User: What chemical problem does this site on a Clostridium GntR family transcriptional regulator pose for a 64-residue minibinder?
Target: MLRVDPRSSTPIYKQIEFRIKELILKGALKSGEKLPSVREMAVLLTINPNTISKAYGNLEREGIIETLRGKGTFITANYKGSVDEKKMEYIREVLKTIILEASYSGIDKEEFINIVKQIFSEIRSEKV
Starting binder: MPETPEELWRRFRRRARPVARRLLRDYKRARRDGDEAALRRARRNIKIYRGFIDDPELHAIFNQ

In silico complex, binder last:
């Protein structure tokens, strides 16, 4: 059972980006921690180095990781980026679609909000 | 022609057990030898690997 879905229409490099972000949100990878090099990660996951490089490049452009010359690649300490207007609009449109689907399935506002809270809890706290 | 996502993850699944065993071996060696840098690296690699694989049997290998 893989956490990355080969049947997804999402490109492999985006799936890798998502998993790294998830590990950071869960606290499994901490601010300031050193990531494997592109080559090390490629070996670890058995994935083409160019795919890893693309994912790392995108994460670096987002300010989530940074490469320090001669020292390696690290999780950015205390990242506090601002959400630009286009990203916020995208988030809103996706959320609206999900809320409409939930409503047609009989999930009311209170229940939907509780689902969201549960998901945040699951991401932040992996008991056991 | 580039490898399809399905082909890539099929290869990953085939190699998952050997990779997990190597990660555990590296961890145990670093711990036995008291090599703190190697231990930090081994723990990190295991955390990353487990984040990409959701297989109870493979996760159980690391519960030693």
């Amino acid at each position: 059972m893989l956490r990355v879905d080969p049947r997804s229409s999402t490109p492999i490099y985006k799936q890798i980006e998502f998993r790294i972000k998830e590990l950071i949100l869960k606290g499994a990878l901490k601010s300031g921690e050193k990531l494997p090099s592109v080559r090390e990660m490629a070996v670890l996951l058995t994935i083409n180095p160019n795919t890893i490089s693309k994912a790392y490049g995108n994460l670096e452009r987002e300010g989530i990781i940074e490469t320090l010359r001669g020292k390696g690649t690290f999780i950015t300490a205390n990242y506090k980026g601002s959400v630009d207007e286009k990203k916020m609009e995208y988030i809103r449109e996706v959320l609206k679609t999900i809320i409409l689907e939930a409503s047609y399935s009989g999930i009311d506002k209170e229940e939907f909000i509780n689902i969201v809270k549960q998901i945040f809890s699951e991401i932040r706290s992996e008991k056991v | 022609m580039p490898e399809t996502p399905e082909e890539l993850w099929r290869r990953f699944r085939r190699r998952a057990r050997p990779v997990a065993r190597r990660l555990l071996r590296d961890y145990k060696r670093a711990r036995r030898d008291g090599d703190e840098a190697a231990l930090r690296r081994a723990r990190r690699n295991i955390k990353i690997y487990r984040g990409f694989i959701d297989d109870p049997e493979l996760h159980a290998i690391f519960n030693q």

Expert: The site mixes greasy helical surfaces with charged side chains and exposed loop backbone, so a binder has to cover nonpolar groups without stranding polar ones. Every structure and outcome here comes from computation, with no assay behind it. Each candidate mutates the working design, initially the starting binder, and replaces it only if predicted to bind better.

User: Binder F12, in helix 1, rests against target L45. Can I order F to R at position 12 without worrying about losing binding?

Expert: No, predicted binding drops, and no reliable pose emerges. In this setting, losing the ring probably leaves target L45 short of nonpolar cover.

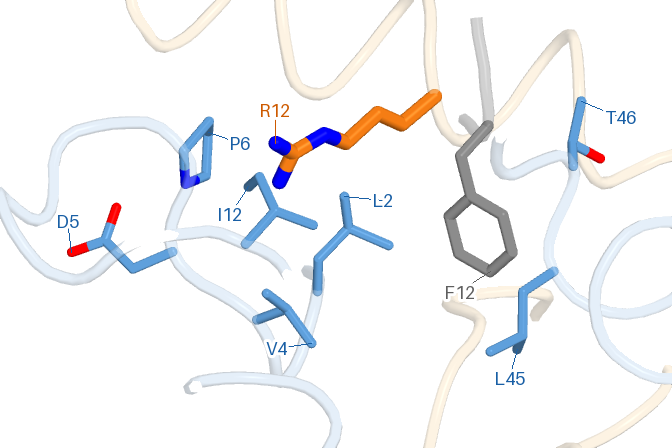
F to R at position 12, overlaid on the earlier pose near target V4 and L45, with the old side chain gray, the new one orange and target residues blue. Each close-up shows one of several predicted models, with close polar atoms joined by dashes; the text follows the consensus of the predictions, so the two can differ.

User: Binder R11 hydrogen-bonds to target T46's backbone. In helix 2, R44 bonds to target K34's backbone and pairs with E40, while F52 contacts target V4, I16, R19 and L45. What happens to affinity with R to K at position 11, R to M at 44 and F to R at 52?

Expert: Predicted affinity falls sharply, leaving the pose uncertain. Removing a salt bridge or pushing charge into a greasy patch could each be responsible.

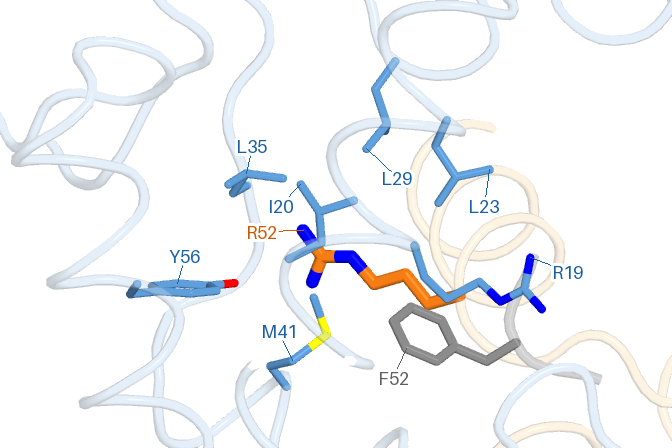
F to R at position 52, overlaid on the earlier pose near target R19, I20 and L23.

User: Imagine changing only that ring, with F to Y at position 52. How would affinity compare?

Expert: It is predicted to be much lower, with no dependable pose. Tyrosine adds just a hydroxyl, which suggests the patch has little room or no partner for a polar tip.

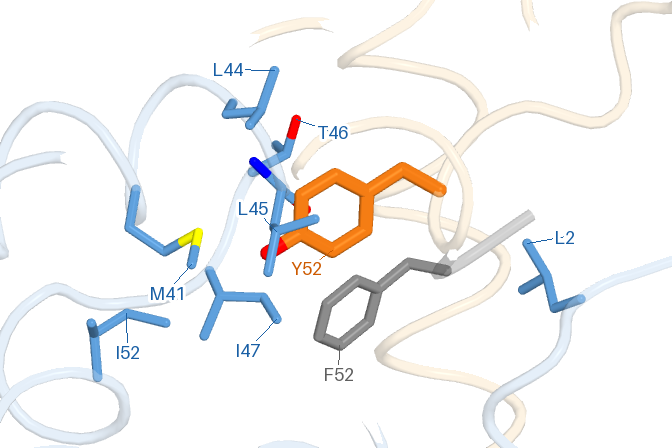
F to Y at position 52, overlaid on the earlier pose near target M41, L44 and L45.

User: Besides its polar contacts, binder R44 lies along target L35 and P36. Predict the consequence of R to N at position 44.

Expert: Probably far weaker engagement, and the placement becomes unclear. Asparagine is short and neutral, so it likely cannot span that loop or pair with target E40.

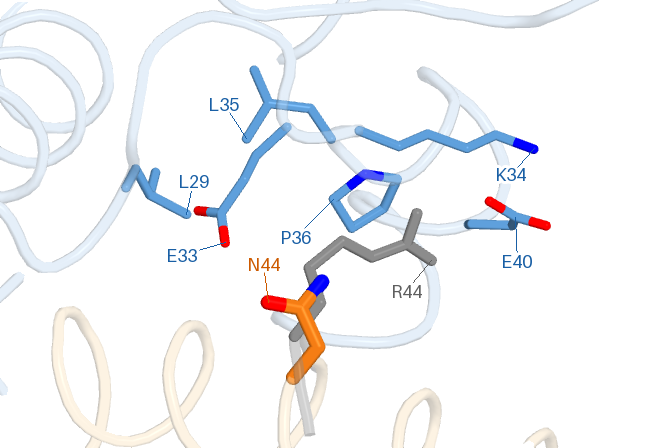
R to N at position 44, with target K34, L35, P36 and E40.

User: Binder P5 touches target P6 and I12, binder Y49 touches target L44, and binder D55 has no regular partner. Is a candidate with P to N at position 5, Y to R at 49 and D to A at 55 worse at binding?

Expert: Yes, far worse in the prediction, with no settled pose. Two nonpolar contacts turn polar, a plausible cost, though no single mutation can be blamed.

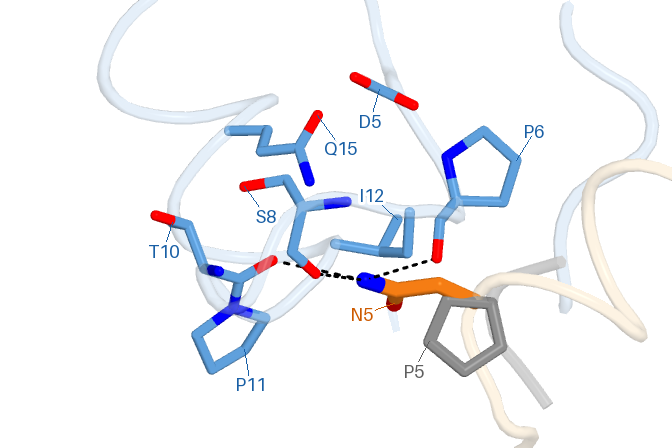
P to N at position 5, with target D5, P6 and I12.

User: Binder R13, in helix 1, has no lasting target contact. Can I safely order R to F at position 13?

Expert: No, binding likely drops steeply, and the complex is no longer modelled reliably. The contacts don't explain this loss.

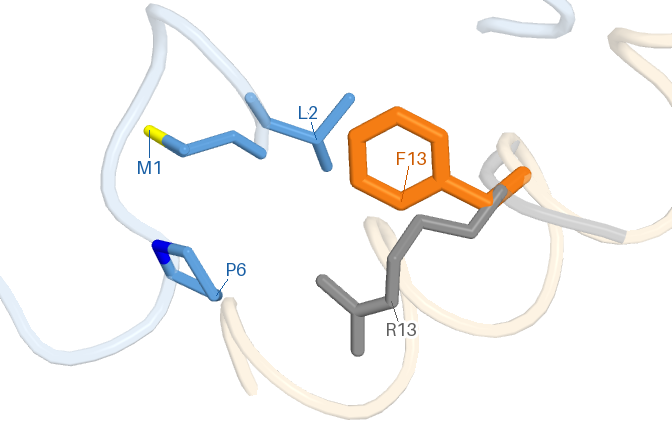
R to F at position 13, overlaid on the earlier pose near target M1, L2 and P6.

User: Binder K47, in helix 2, only grazes target L23 and A28. What does K to W at position 47 do to affinity?

Expert: Computed affinity falls a long way, without a clear pose. Target E33 is nearby, so the positive charge may matter more than those light contacts suggest.

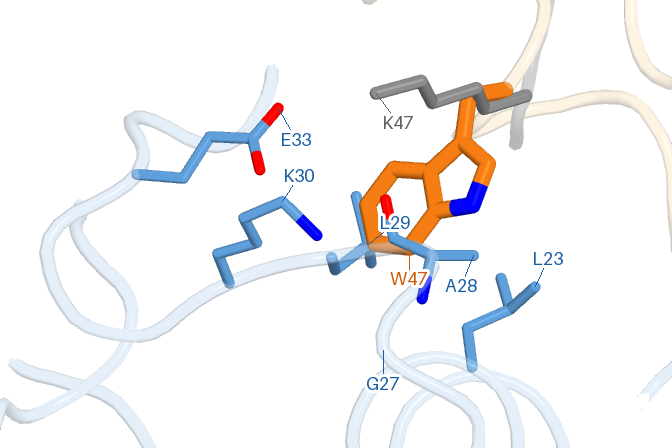
K to W at position 47, overlaid on the earlier pose near target L23, A28 and E33.

User: Imagine only R to M at position 11, replacing the arginine that bonds to target T46. How would affinity compare?

Expert: It is predicted to be roughly unchanged, so the working design stays. M11 finds no regular partner, while binder F52 picks up target L23 and other contacts shift. The hydrogen bond appears dispensable.

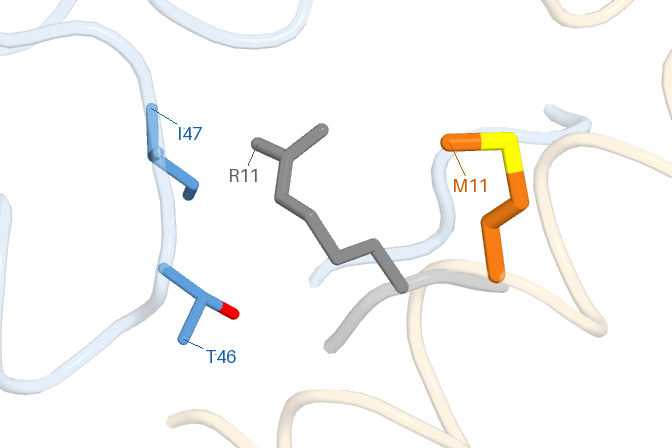
R to M at position 11, with target T46 and I47.

User: Binder P5 meets target P6 and I12, F12 meets target L45, and K47 skims target L23 and A28. Predict the consequence of P to I at position 5, F to W at 12 and K to W at 47.

Expert: Probably much weaker engagement, with no trustworthy pose. W47 already carries a large predicted penalty alone, so this says little about the other two.

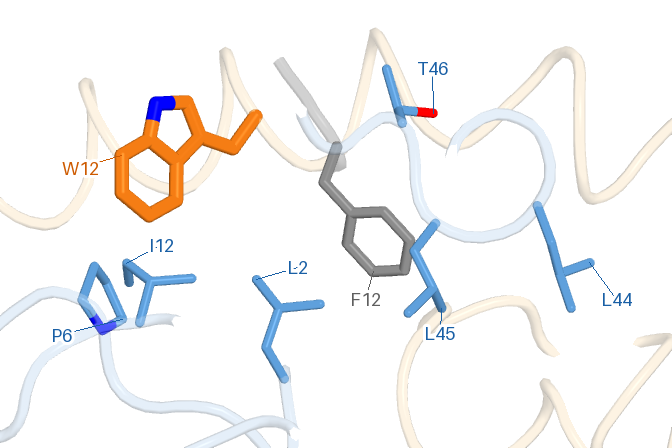
F to W at position 12, overlaid on the earlier pose near target P6, I12 and L45.

User: Binder F52 sits among target V4, I16, R19 and L45. Is the candidate with F to M at position 52 worse at binding?

Expert: No, it is predicted to be better and becomes the working design. M52 keeps all four contacts and adds a backbone-to-backbone hydrogen bond with target V4. Binder I53 gains target L45, while binder R11 loses its bond. A flexible nonpolar chain probably settles into this patch more easily than a rigid ring.

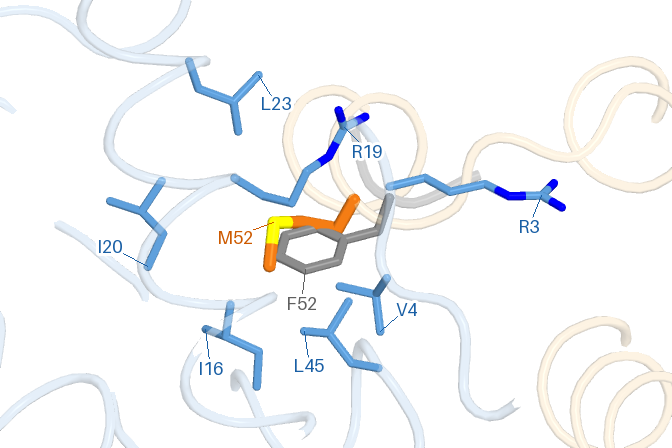
F to M at position 52, with target V4, I16, R19 and L45.

User: In helix 1, W9 now contacts target P6 and R7, F12 contacts target P6, and A16 brushes target T46. Can I order W to Q at position 9, F to R at 12 and A to L at 16 without losing binding?

Expert: Yes, binding should improve, and all three carry forward. Q9 just skims target R3, R12 lies against target V4, and L16 covers target L45, though M52 loses its backbone bond. L16 may supply the cover that R12 alone seemed to lack, but no candidate separates their contributions.

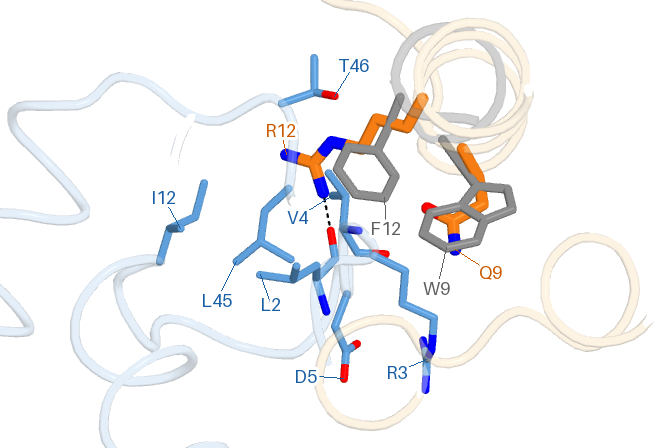
F to R at position 12 and W to Q at position 9, with target R3, V4 and L45.

User: Binder L23 touches target L44, I48 nestles among target L29, P36, M41 and L44, and D54 bonds to target M1's backbone. What happens to affinity with L to W at position 23, I to F at 48 and D to V at 54?

Expert: Predicted affinity plunges, and no firm pose remains. The rings may crowd snug contacts, and valine lacks aspartate's polar group, but the effects are entangled.

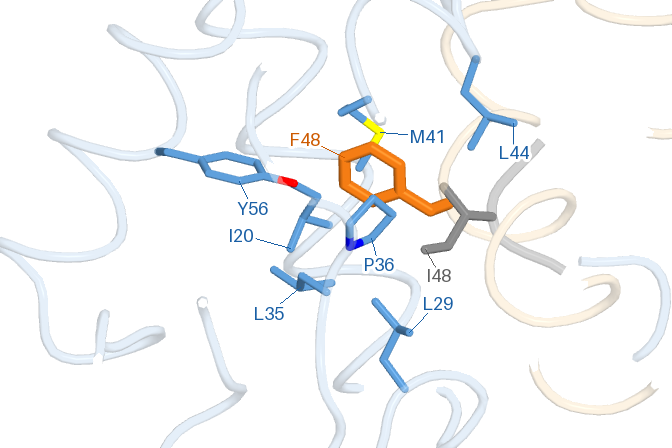
I to F at position 48, overlaid on the earlier pose near target L29, P36, M41 and L44.

User: Binder N45, in helix 2, leans on target L44. Imagine only N to W at position 45. How would affinity compare?

Expert: It is expected to be far lower, with the pose unresolved. Tryptophan is probably too bulky for the gap.

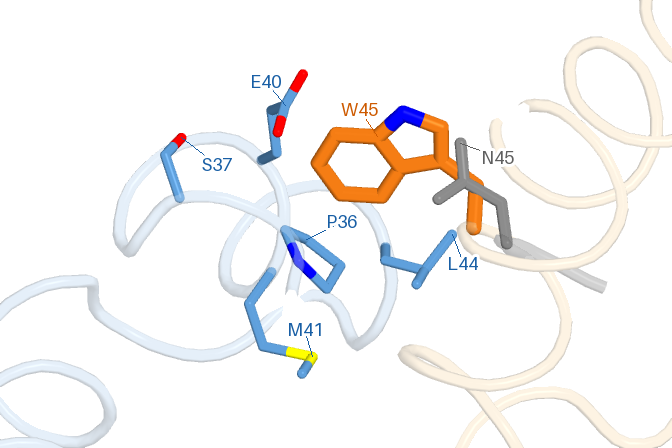
N to W at position 45, overlaid on the earlier pose near target P36, E40 and L44.

User: Binder G51, late in helix 2, hardly reaches target L23. Predict the consequence of G to L at position 51.

Expert: Probably stronger engagement, making this the working design. L51 contacts target L23, A28, L29 and V128, and its backbone hydrogen-bonds to target R19. Leucine likely fills a nonpolar space that glycine leaves empty, and it also suits a helix better. Elsewhere, binder R12 gains a salt bridge with target D5, while binder R44 loses its bridge with target E40.

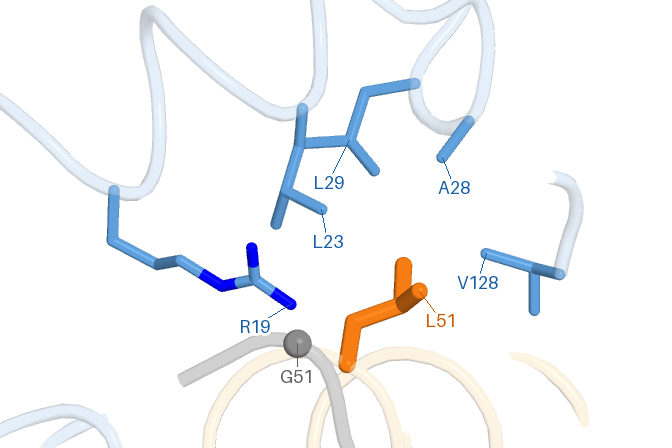
G to L at position 51, with target R19, L23, A28, L29 and V128.

User: Binder N45 still touches target L44, while binder R11 and P56 have no consistent partners. Is a candidate with R to V at position 11, N to H at 45 and P to A at 56 worse at binding?

Expert: No, the predictions are comparable, so the working design stands. H45 reaches target P36 and E40 as well as L44, while V11 and A56 stay unengaged. A small ring seems to fit here, without a net gain for the trio.

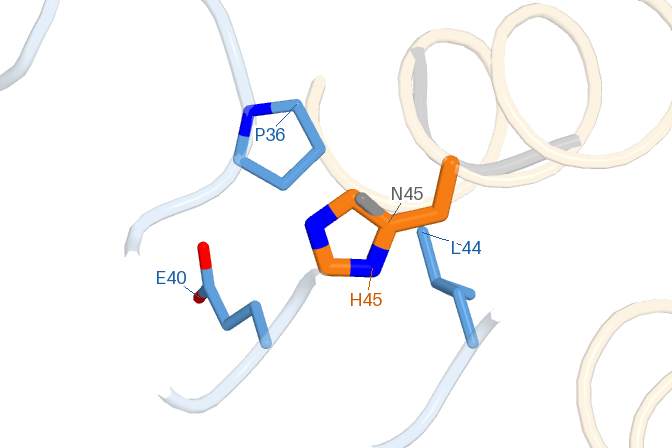
N to H at position 45, with target P36, E40 and L44.

User: Binder V19 and L23 both meet target L44, and M52 now meets target R19, I20 and L45. Can I safely order V to S at position 19, L to Y at 23 and M to Q at 52?

Expert: No, binding likely drops heavily, with no convincing pose. All three put polar groups against largely greasy surfaces, so any could contribute.

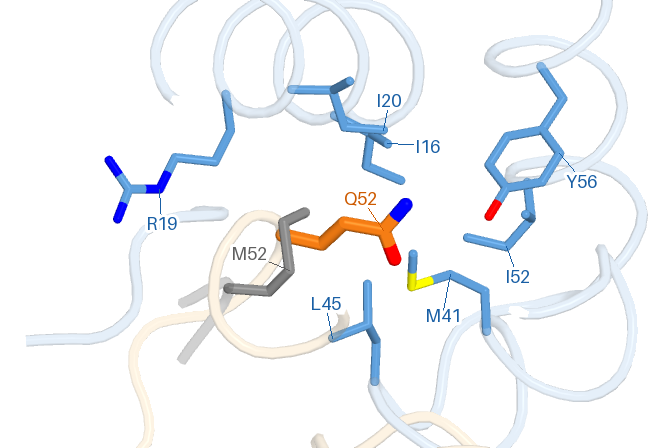
M to Q at position 52, overlaid on the earlier pose near target R19, I20 and L45.

User: Binder K47 now bonds to target A28's backbone and forms a salt bridge with target E33. What does K to L at position 47 do to affinity?

Expert: Modelled affinity falls sharply. L47 holds no lasting contact, and binder L16 loses its contact with target L2. Since both leucine and tryptophan fare badly, lysine's charged tip is probably what matters.

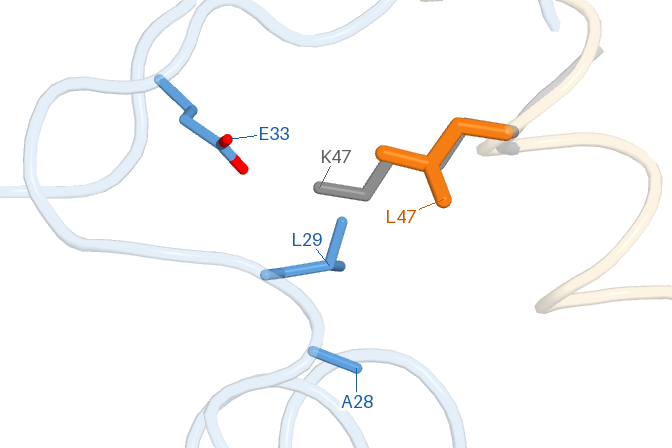
K to L at position 47, with target A28, L29 and E33.

User: Binder T4, in the loop before helix 1, has no regular target contact. Imagine only T to R at position 4. How would affinity compare?

Expert: It is predicted to be about the same, and the mutation is not kept. R4 finds no partner either. Binder R12's bridge with target D5 and binder L16's contact with target L2 both lapse, suggesting neither is essential.

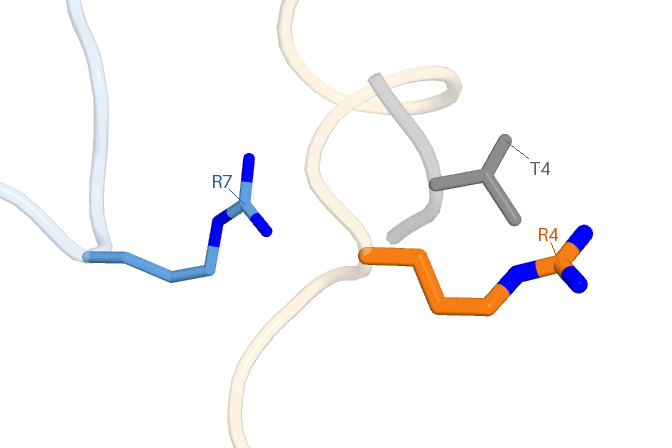
T to R at position 4, with target R7.

User: Which design is best overall, and what does this target want?

Expert: The best carries Q9, R12, L16, L51 and M52. It has a confidently modelled interface and is predicted to bind far better than the starting binder.
Final binder: MPETPEELQRRRRRRLRPVARRLLRDYKRARRDGDEAALRRARRNIKIYRLMIDDPELHAIFNQ

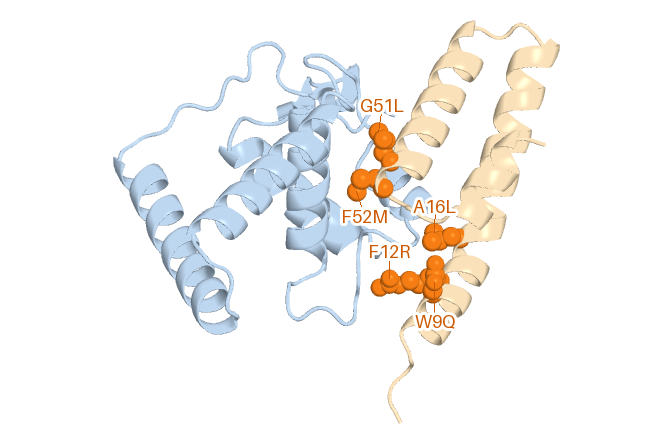
The final complex, with the target pale blue, the binder pale orange and side chains that differ from the start as orange spheres.

The predictions favor a nonpolar, nonaromatic core, with binder L51 against target L23, A28 and L29, and binder M52 against target R19, I20 and L45. Binder L16, V19, L23 and I48 add cover over target L44 and L45, though their individual worth is untested.

At the rim, the predictions favor lysine at binder position 47, facing target E33 and A28, and a long arginine at 44, along target K34 and L35. Binder R12 and D54 pair with target D5 and R3, but R12 is favored only alongside Q9, L16 and M52. Binder positions 4 and 11 look tolerant.

The changes predicted to be worth avoiding in the binder are polar tips at 52, tryptophan at 45, asparagine at 44, phenylalanine at 13 and greasy replacements for K47.